Designing a minibinder against a MarR family regulator

The target is a MarR family transcriptional regulator from Micrococcales, or possibly one domain of it. Its binding site combines a helix and tail near the C terminus with an earlier stretch where a helix runs into an acidic loop.

Target sequence: MDAKNLHALDDAIHSFRIATQRPSYHRWILDGLGFDGGIASVRVLRAVARLTTDDGGPSIGRVAAELGVKHSTASRLIDNTVKGSLLVKSVCGDDKRHTRLSLSAQGDAVLEQATVRRRQVIAEATADWDDHDVTKLAELLHRLSFSIDERFVQS

Starting binder, 64 residues: KKRGKDMTREEKEEIAREWVRKLKEKRGRALTRGEKKTIAFLFMYDYGVNDFEYIFDIFKKVSR

This is the structural model for those sequences.
Amino acid sequence: MDAKNLHALDDAIHSFRIATQRPSYHRWILDGLGFDGGIASVRVLRAVARLTTDDGGPSIGRVAAELGVKHSTASRLIDNTVKGSLLVKSVCGDDKRHTRLSLSAQGDAVLEQATVRRRQVIAEATADWDDHDVTKLAELLHRLSFSIDERFVQS
Amino acid sequence: KKRGKDMTREEKEEIAREWVRKLKEKRGRALTRGEKKTIAFLFMYDYGVNDFEYIFDIFKKVSR
Repeated sequence: MDAKNLHALDDAIHSFRIATQRPSYHRWILDGLGFDGGIASVRVLRAVARLTTDDGGPSIGRVAAELGVKHSTASRLIDNTVKGSLLVKSVCGDDKRHTRLSLSAQGDAVLEQATVRRRQVIAEATADWDDHDVTKLAELLHRLSFSIDERFVQS
Repeated sequence: KKRGKDMTREEKEEIAREWVRKLKEKRGRALTRGEKKTIAFLFMYDYGVNDFEYIFDIFKKVSR
């Protein structure tokens, strides 16, 4: 592996993360969505949607792991999202460890609208790119993320 | 690898079923929606199929 290529790739990934974490970017995504939640609620909605299996929605602990935060932090973000009527908690009996999460109809709509706006930013940023370059970037990013997940994702 | 345009849906389903089996075994659990999406894209790249919704439907079916 050429060290210059590894450095360039590492810097590119970091730069992309910084660009998409800026408050002005988040405000653009949220503007006009008609809800009083922050980007944290959208992150929760996306995590729950992604973590759902054929057996149902994820636990709070699974969402915490996906977001890279403590269980207590995830619990607070989830509770705020439930208060906004975007997420539904289901509890089996009295044991909170059996909490299951799903999106409400409004939550689905908010997540979809945020996704449309995010894709609009990508479309504008790549508007003059060769289609082959867009496709290749998508392929290589999927292969890279899958390889990292194979090493670090827990059972 | 055989190109996706030269495969029936049933042939694609057989390959996808094996991919799902292997990944489920490694994860020790059912696959998440995100995992199904990712392997659907990887399948598209490996077999040259440019129709995500079609391939994703296959992976959803064989994951049941």

At the start, the binder's first helix meets target F146, E150 and V153. Its second helix lies along target E139, H142, R143 and F146, with its beginning and the preceding loop beside target R50 to D54. All structures and outcomes here come from computation, not measurement. Each candidate is made from the current lead, initially the starting binder, and compared with it.

1. What verdict would you give G to Y at position 34 with L to T at position 42? Unfavourable: predicted binding drops sharply. In the current lead, G34 makes a backbone hydrogen bond with target R50, and L42 rests against target H142, R143 and F146. The candidate cannot be placed reliably on the target, and neither change can be blamed alone.

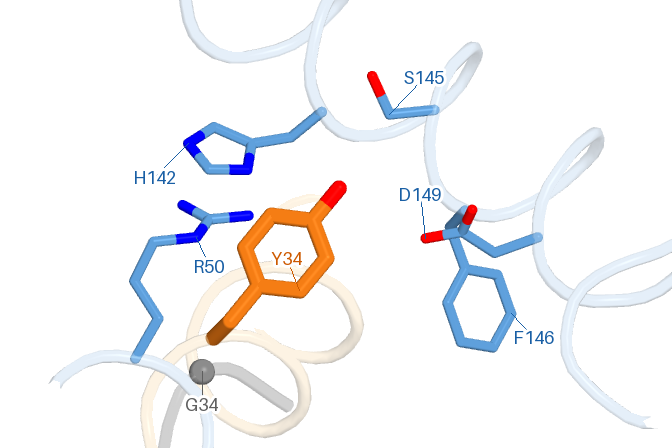
G to Y at position 34 near target R50, F146 and D149, with the old side chain gray, the new one orange and target residues blue. Each close-up shows one of several predicted models, with close polar atoms joined by dashes; a bond that most other predictions lack is treated as absent in the text.

2. How does R to K at position 64 compare with the current lead? Its predicted affinity is a close match, so the lead stays. Both side chains are positive and only graze target D54, which probably explains why little happens.

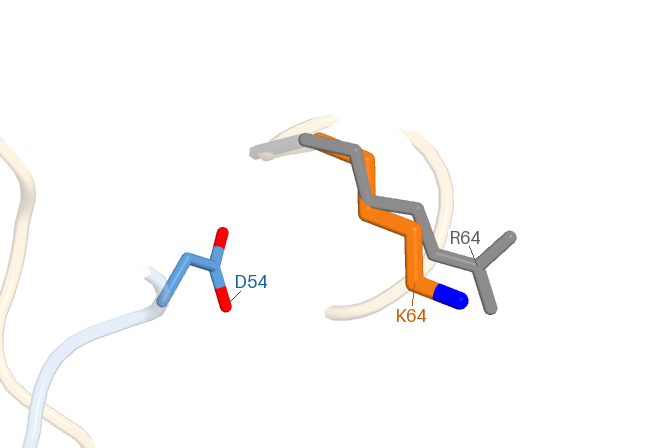
R to K at position 64, with target D54.

3. Does L to Y at position 42 improve, impair or maintain binding? It is predicted to impair it greatly. Tyrosine touches target H142 and hydrogen bonds to its backbone, but gives up leucine's packing with target R143 and F146. Binder T32 gains contact with target T53, while binder L23, K26 and R27 lose their packing. The larger ring may fit poorly and pry the first helix away.

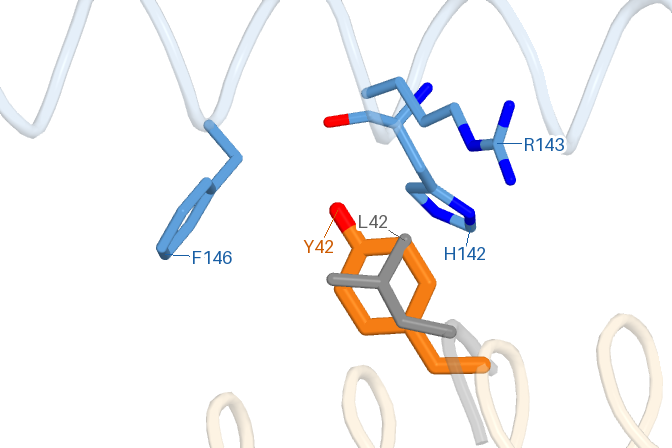
L to Y at position 42, with target H142, R143 and F146.

4. Does R to K at position 21 with K to R at position 26 hurt binding? No, the pair is predicted to be essentially neutral, and it is not carried forward. Position 21 has no lasting target contact either way. At position 26, arginine preserves lysine's packing and salt bridge with target E150, suggesting that either positive residue serves.

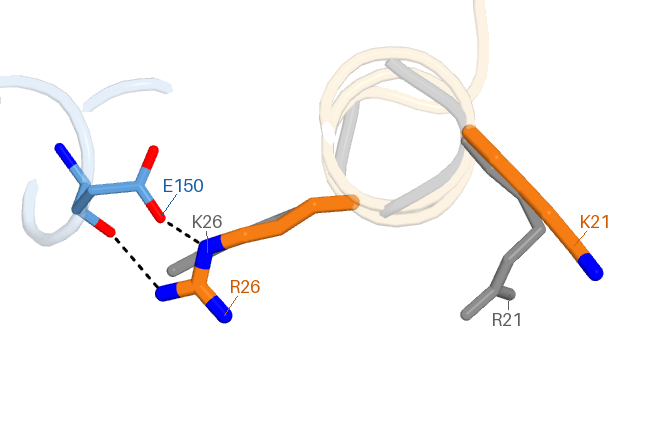
K to R at position 26 and R to K at position 21, with target E150.

5. What is the verdict on Y to W at position 45? Unfavourable: much weaker predicted binding. Tyrosine lies against target E139 and H142 and hydrogen bonds to H142. Tryptophan keeps the packing and reaches target A138, but loses the bond. Tyrosine's hydroxyl, or its smaller size, seems to be worth more than extra surface.

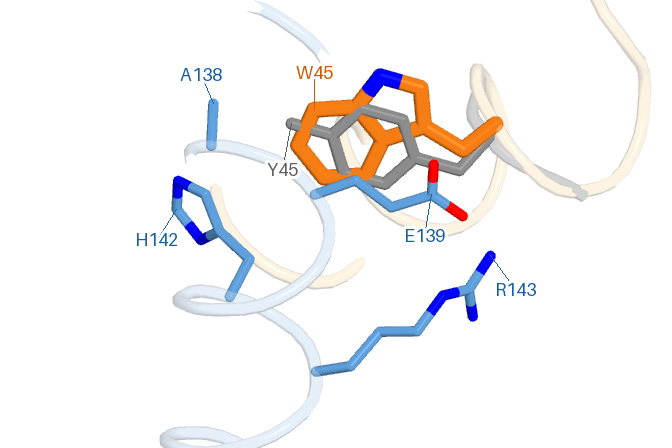
Y to W at position 45, with target A138, E139 and H142.

6. What verdict would you give A to I at position 30 with L to E at position 42? Unfavourable: computed binding falls steeply, and no dependable bound arrangement emerges. Binder A30 only brushes target T53 and D55, whereas L42 nestles among target H142, R143 and F146. Burying a charge there is a plausible cause, though the changes are not tested separately.

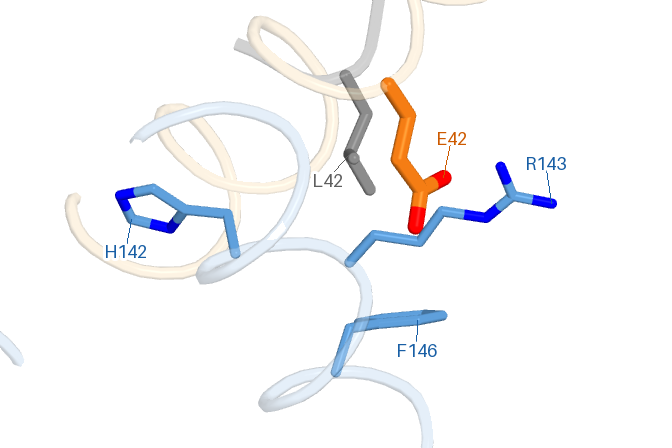
L to E at position 42, with target H142, R143 and F146.

7. How does R to N at position 27 with R to H at position 64 compare with the current lead? Its predicted affinity falls far short. Binder R27 forms a salt bridge with target E150, leans on V153 and has a backbone hydrogen bond to S155. The short, neutral asparagine merely grazes V153, and binder K26 also loses its bridge to E150. Binder I39 gains packing with target F146, but binder K37 now sits near the like charge of target R50. Position 64 still just skims target D54, so position 27 is the likelier cause.

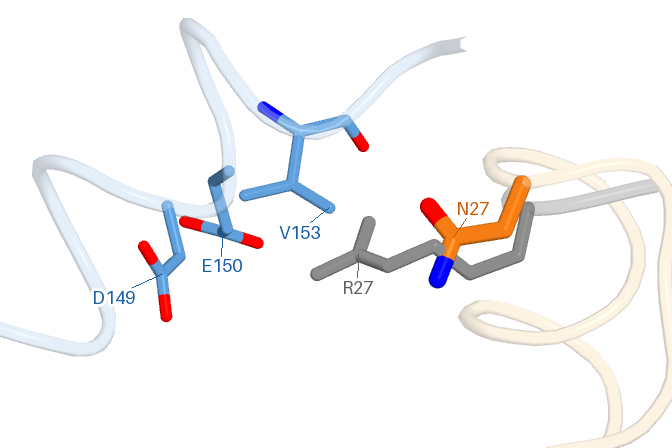
R to N at position 27, with target E150 and V153.

8. Does R to K at position 27 with Y to D at position 45 improve, impair or maintain binding? The pair is expected to impair it severely, leaving no trustworthy model of the complex. Lysine keeps the charge that pairs with target E150, but has less reach. Aspartate removes the ring lying against target H142 and could repel target E139. Either change may contribute.

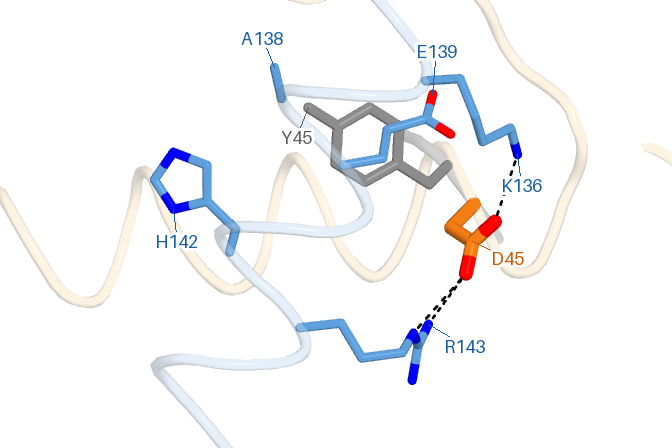
Y to D at position 45, with target E139, H142 and R143.

9. Does T to W at position 32 hurt binding? No, it is predicted to help, and this candidate becomes the current lead. In the binder's loop, threonine touches target L51 and hydrogen bonds to the backbone of R50. Tryptophan trades that bond for packing across target R50, L51, R62 and V153, while binder I39 gains contact with target F146. A broad ring appears to suit this spot because it spans both parts of the site.

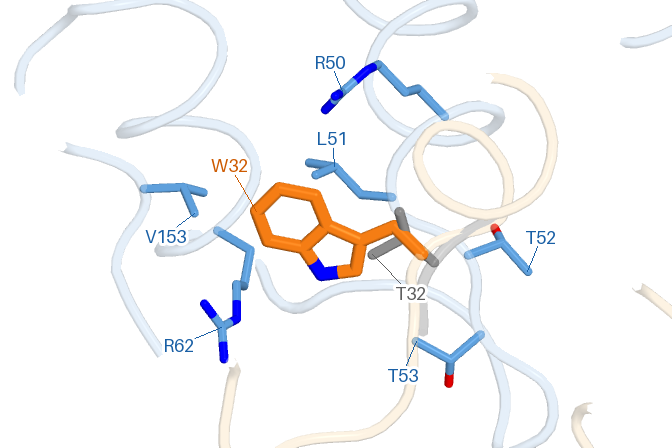
T to W at position 32, with target R50, L51, R62 and V153.

10. What is the verdict on A to K at position 30 with W to T at position 32? Unfavourable: weaker predicted binding. Lysine exchanges alanine's contact with target T53 for packing and a salt bridge with target D55. Threonine recovers its earlier hydrogen bond, but the ring's broad packing disappears, as does binder I39's contact with target F146. The new bridge apparently cannot make up for undoing the previous gain.

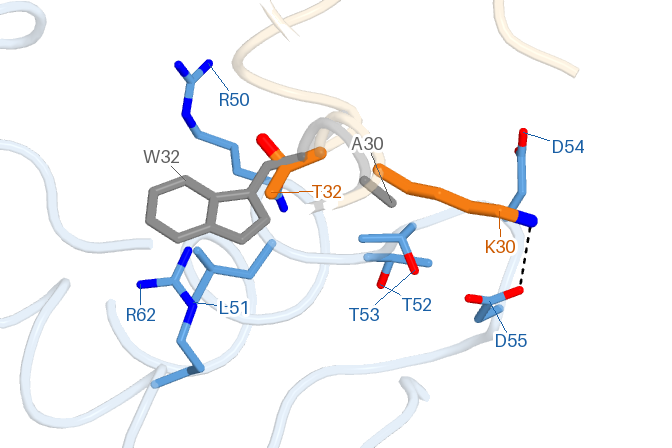
W to T at position 32 and A to K at position 30, with target R50, L51, T53 and D55.

11. What verdict would you give R to E at position 27? Unfavourable: predicted binding drops sharply, and the binder finds no reliable placement. Arginine ties the first helix to target E150 through a salt bridge. Glutamate would probably turn that attraction into repulsion.

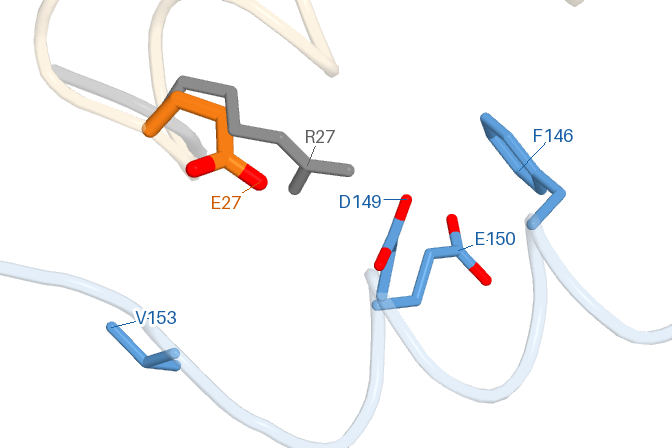
R to E at position 27, with target D149, E150 and V153.

12. How does K to L at position 36 with T to V at position 38 compare with the current lead? Its modelled affinity is far lower. Both positions are in the second helix. Valine keeps threonine's packing with target F146, but leucine loses the salt bridge to target D54 and finds no steady partner. Binder W32 also loses contact with target R50, while binder R29 moves away from the like charge of target R62. The missing bridge is the likeliest explanation, although it is not isolated.

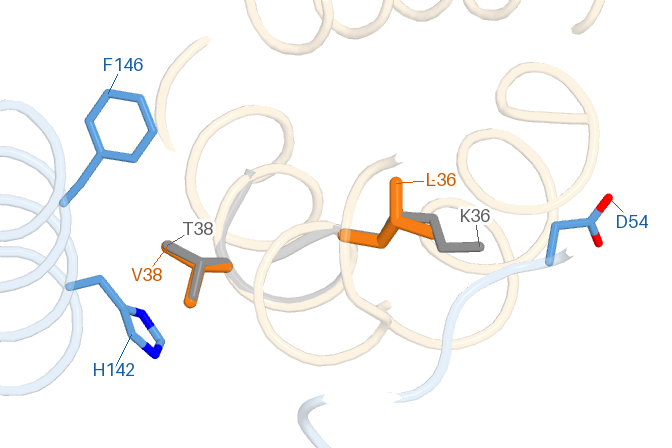
T to V at position 38 and K to L at position 36, with target D54 and F146.

13. Does K to E at position 1 with L to N at position 31 improve, impair or maintain binding? The prediction is a large impairment, with no convincing bound structure. Binder K1 has no stable target contact, and L31 only brushes target T52 and T53, so the contacts do not explain the loss.

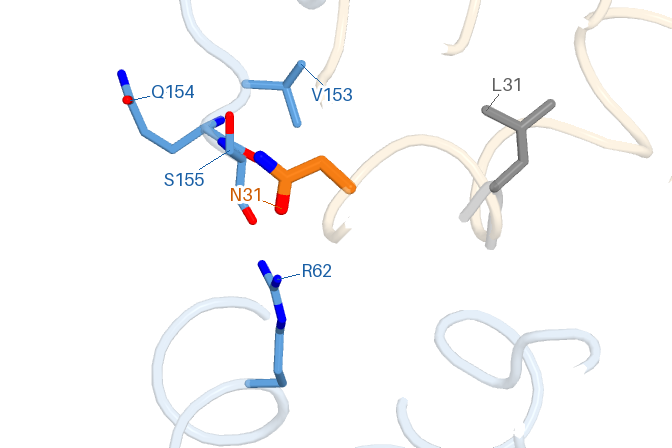
L to N at position 31, laid onto the earlier design's pose, with target R62, V153 and Q154.

14. Does E to L at position 35 hurt binding? Yes, predicted binding suffers badly, and the binder's placement becomes uncertain. This glutamate in the second helix hardly meets target V153, so direct contacts offer little explanation. It may help maintain the binder's own shape.

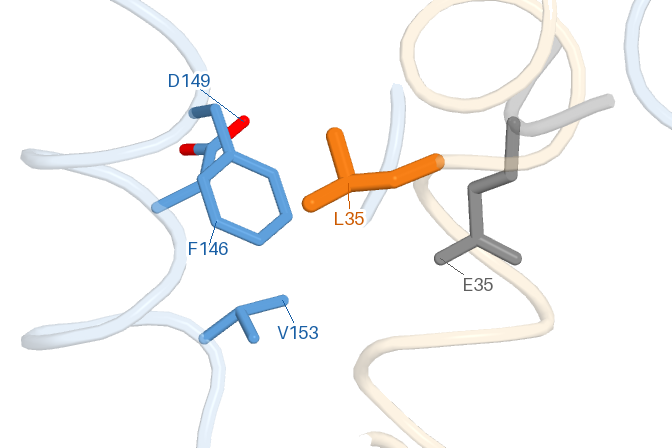
E to L at position 35, with target F146, D149 and V153.

15. What is the verdict on G to E at position 34? Unfavourable: weaker computed binding. Glutamate keeps the backbone hydrogen bond with target R50 and adds packing and a salt bridge to it. Binder W32, however, loses its own contact with R50. The two side chains may compete for that arginine, so the new bridge could cost more than it brings.

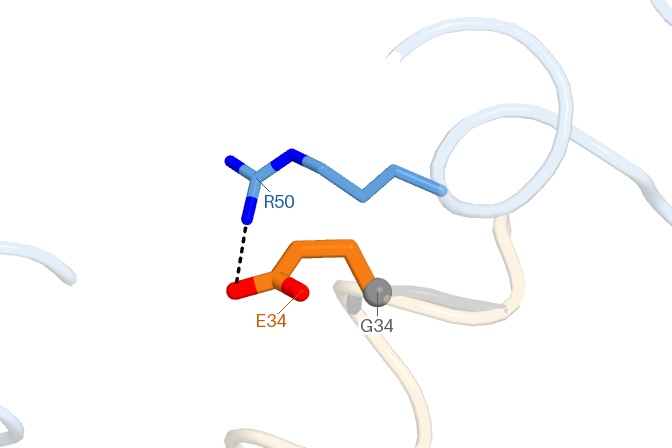
G to E at position 34, with target R50.

16. What verdict would you give L to R at position 31? Unfavourable: predicted binding falls steeply, and no bound arrangement is dependable. Leucine's faint contact with target T52 and T53 cannot account for this. Together with candidate 13, the result suggests that a hydrophobic residue here supports the binder's loop.

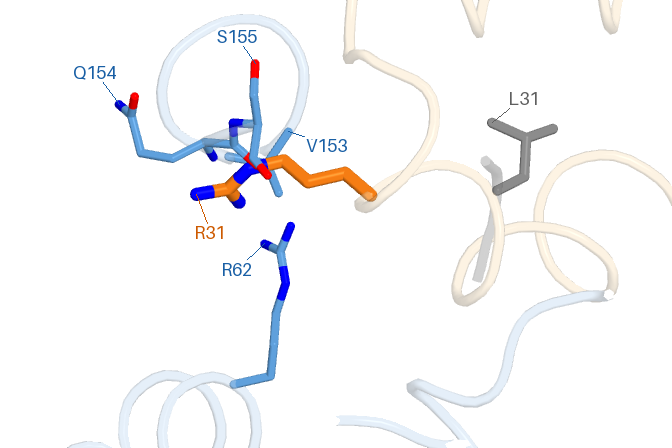
L to R at position 31, laid onto the earlier design's pose, with target R62, V153 and Q154.

17. How does W to F at position 32 with G to Y at position 34 compare with the current lead? It outperforms the lead in predicted affinity and replaces it. Phenylalanine keeps contact with target L51 and R62, exchanging R50 and V153 for T53 and Q154. Tyrosine retains the backbone bond with target R50, lies against R50 and L51, and hydrogen bonds to target D149. Binder R27 loses its bond to target S155. The rings seem to share this surface well, though neither earns the credit alone. The same tyrosine appears in candidate 1, whose loss may therefore reflect its threonine at position 42 or its different neighbour at position 32.

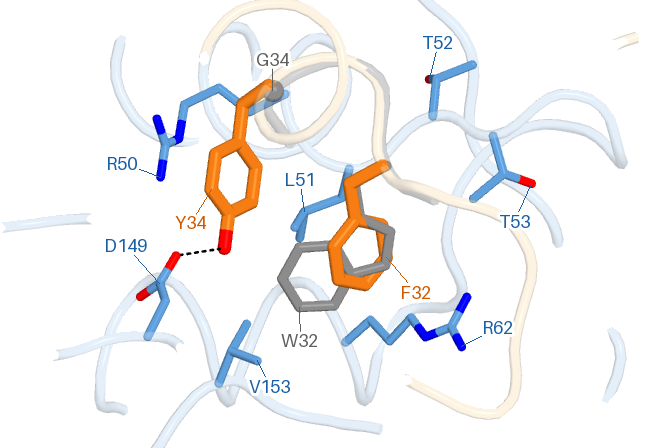
W to F at position 32 and G to Y at position 34, with target R50, L51, R62 and D149.

18. Does R to G at position 29 with K to E at position 36 improve, impair or maintain binding? The pair is expected to impair it greatly, and the complex cannot be modelled with confidence. Although binder R29 sits near positive target R62, it hydrogen bonds to the backbone of target Q154 and touches S155. Glycine removes that side chain and may loosen the loop. Glutamate at position 36 would face target D54 with a like charge in place of a salt bridge. Both changes could matter.

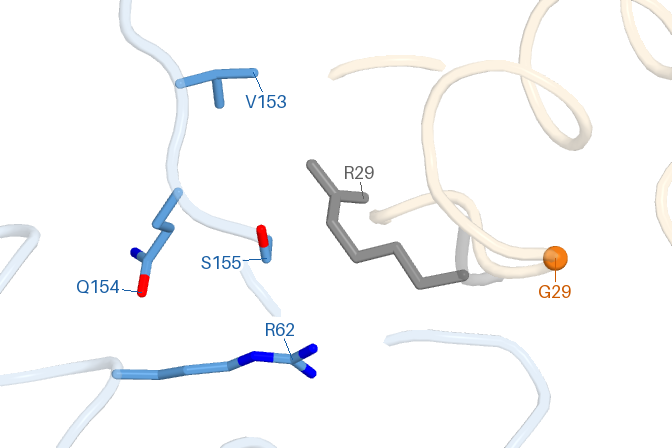
R to G at position 29, laid onto the earlier design's pose, with target R62, Q154 and S155.

19. Does F to T at position 32 hurt binding? Yes, predicted binding suffers greatly. Threonine touches target L51 and bonds to the backbone of R50, but loses the ring's contacts with target T53, R62 and Q154. Binder R27 regains its bond to target S155, yet binder L23, R29 and A30 lose contacts with target F146, Q154 and T53, respectively. Even with binder Y34 present, a ring at position 32 appears to steady the wider interface.

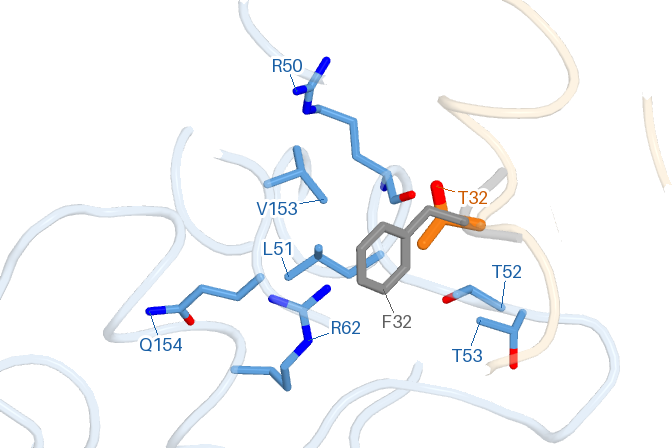
F to T at position 32, with target L51, T53, R62 and Q154.

The best design is candidate 17, which is predicted to bind far better than the starting binder and has a confidently modelled interface. It differs from the start by T to F at position 32 and G to Y at position 34.

Final sequence: KKRGKDMTREEKEEIAREWVRKLKEKRGRALFRYEKKTIAFLFMYDYGVNDFEYIFDIFKKVSR

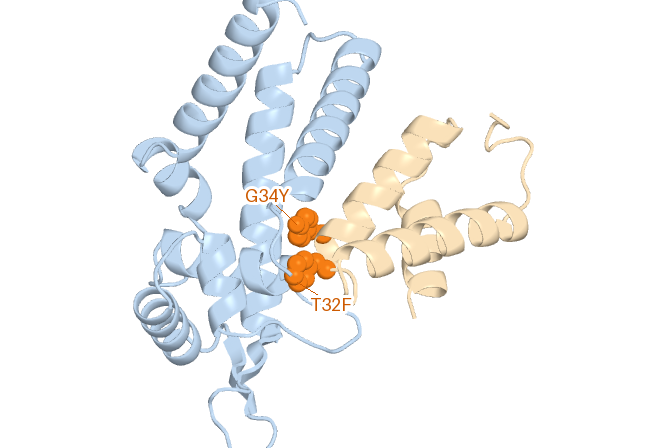
The whole final complex, with the target pale blue, the binder pale orange and the side chains that differ from the start as orange spheres.

Against this target, the predictions favor an aromatic residue at binder position 32, covering target L51 and R62. The best combination tried pairs F32 with a Y34 that reaches target R50 and D149. Along the target's C-terminal helix, they favor leucine at binder position 42 and a hydrogen-bonding tyrosine at 45. Binder L23, T38, I39 and F41 complete the packing around target H142 and F146.

The predictions also favor positive side chains opposite the target's acids: lysine or arginine at position 26 and arginine at 27 for target E150, and lysine at 36 for target D54. Binder D46 pairs with target R143, though no alternative is tried. Binder L31 and E35 are best kept despite their slight contact. The predictions argue against larger rings at positions 42 and 45, a negative charge at 27, glutamate at 34 beside W32, and giving up good packing just to gain a hydrogen bond or salt bridge.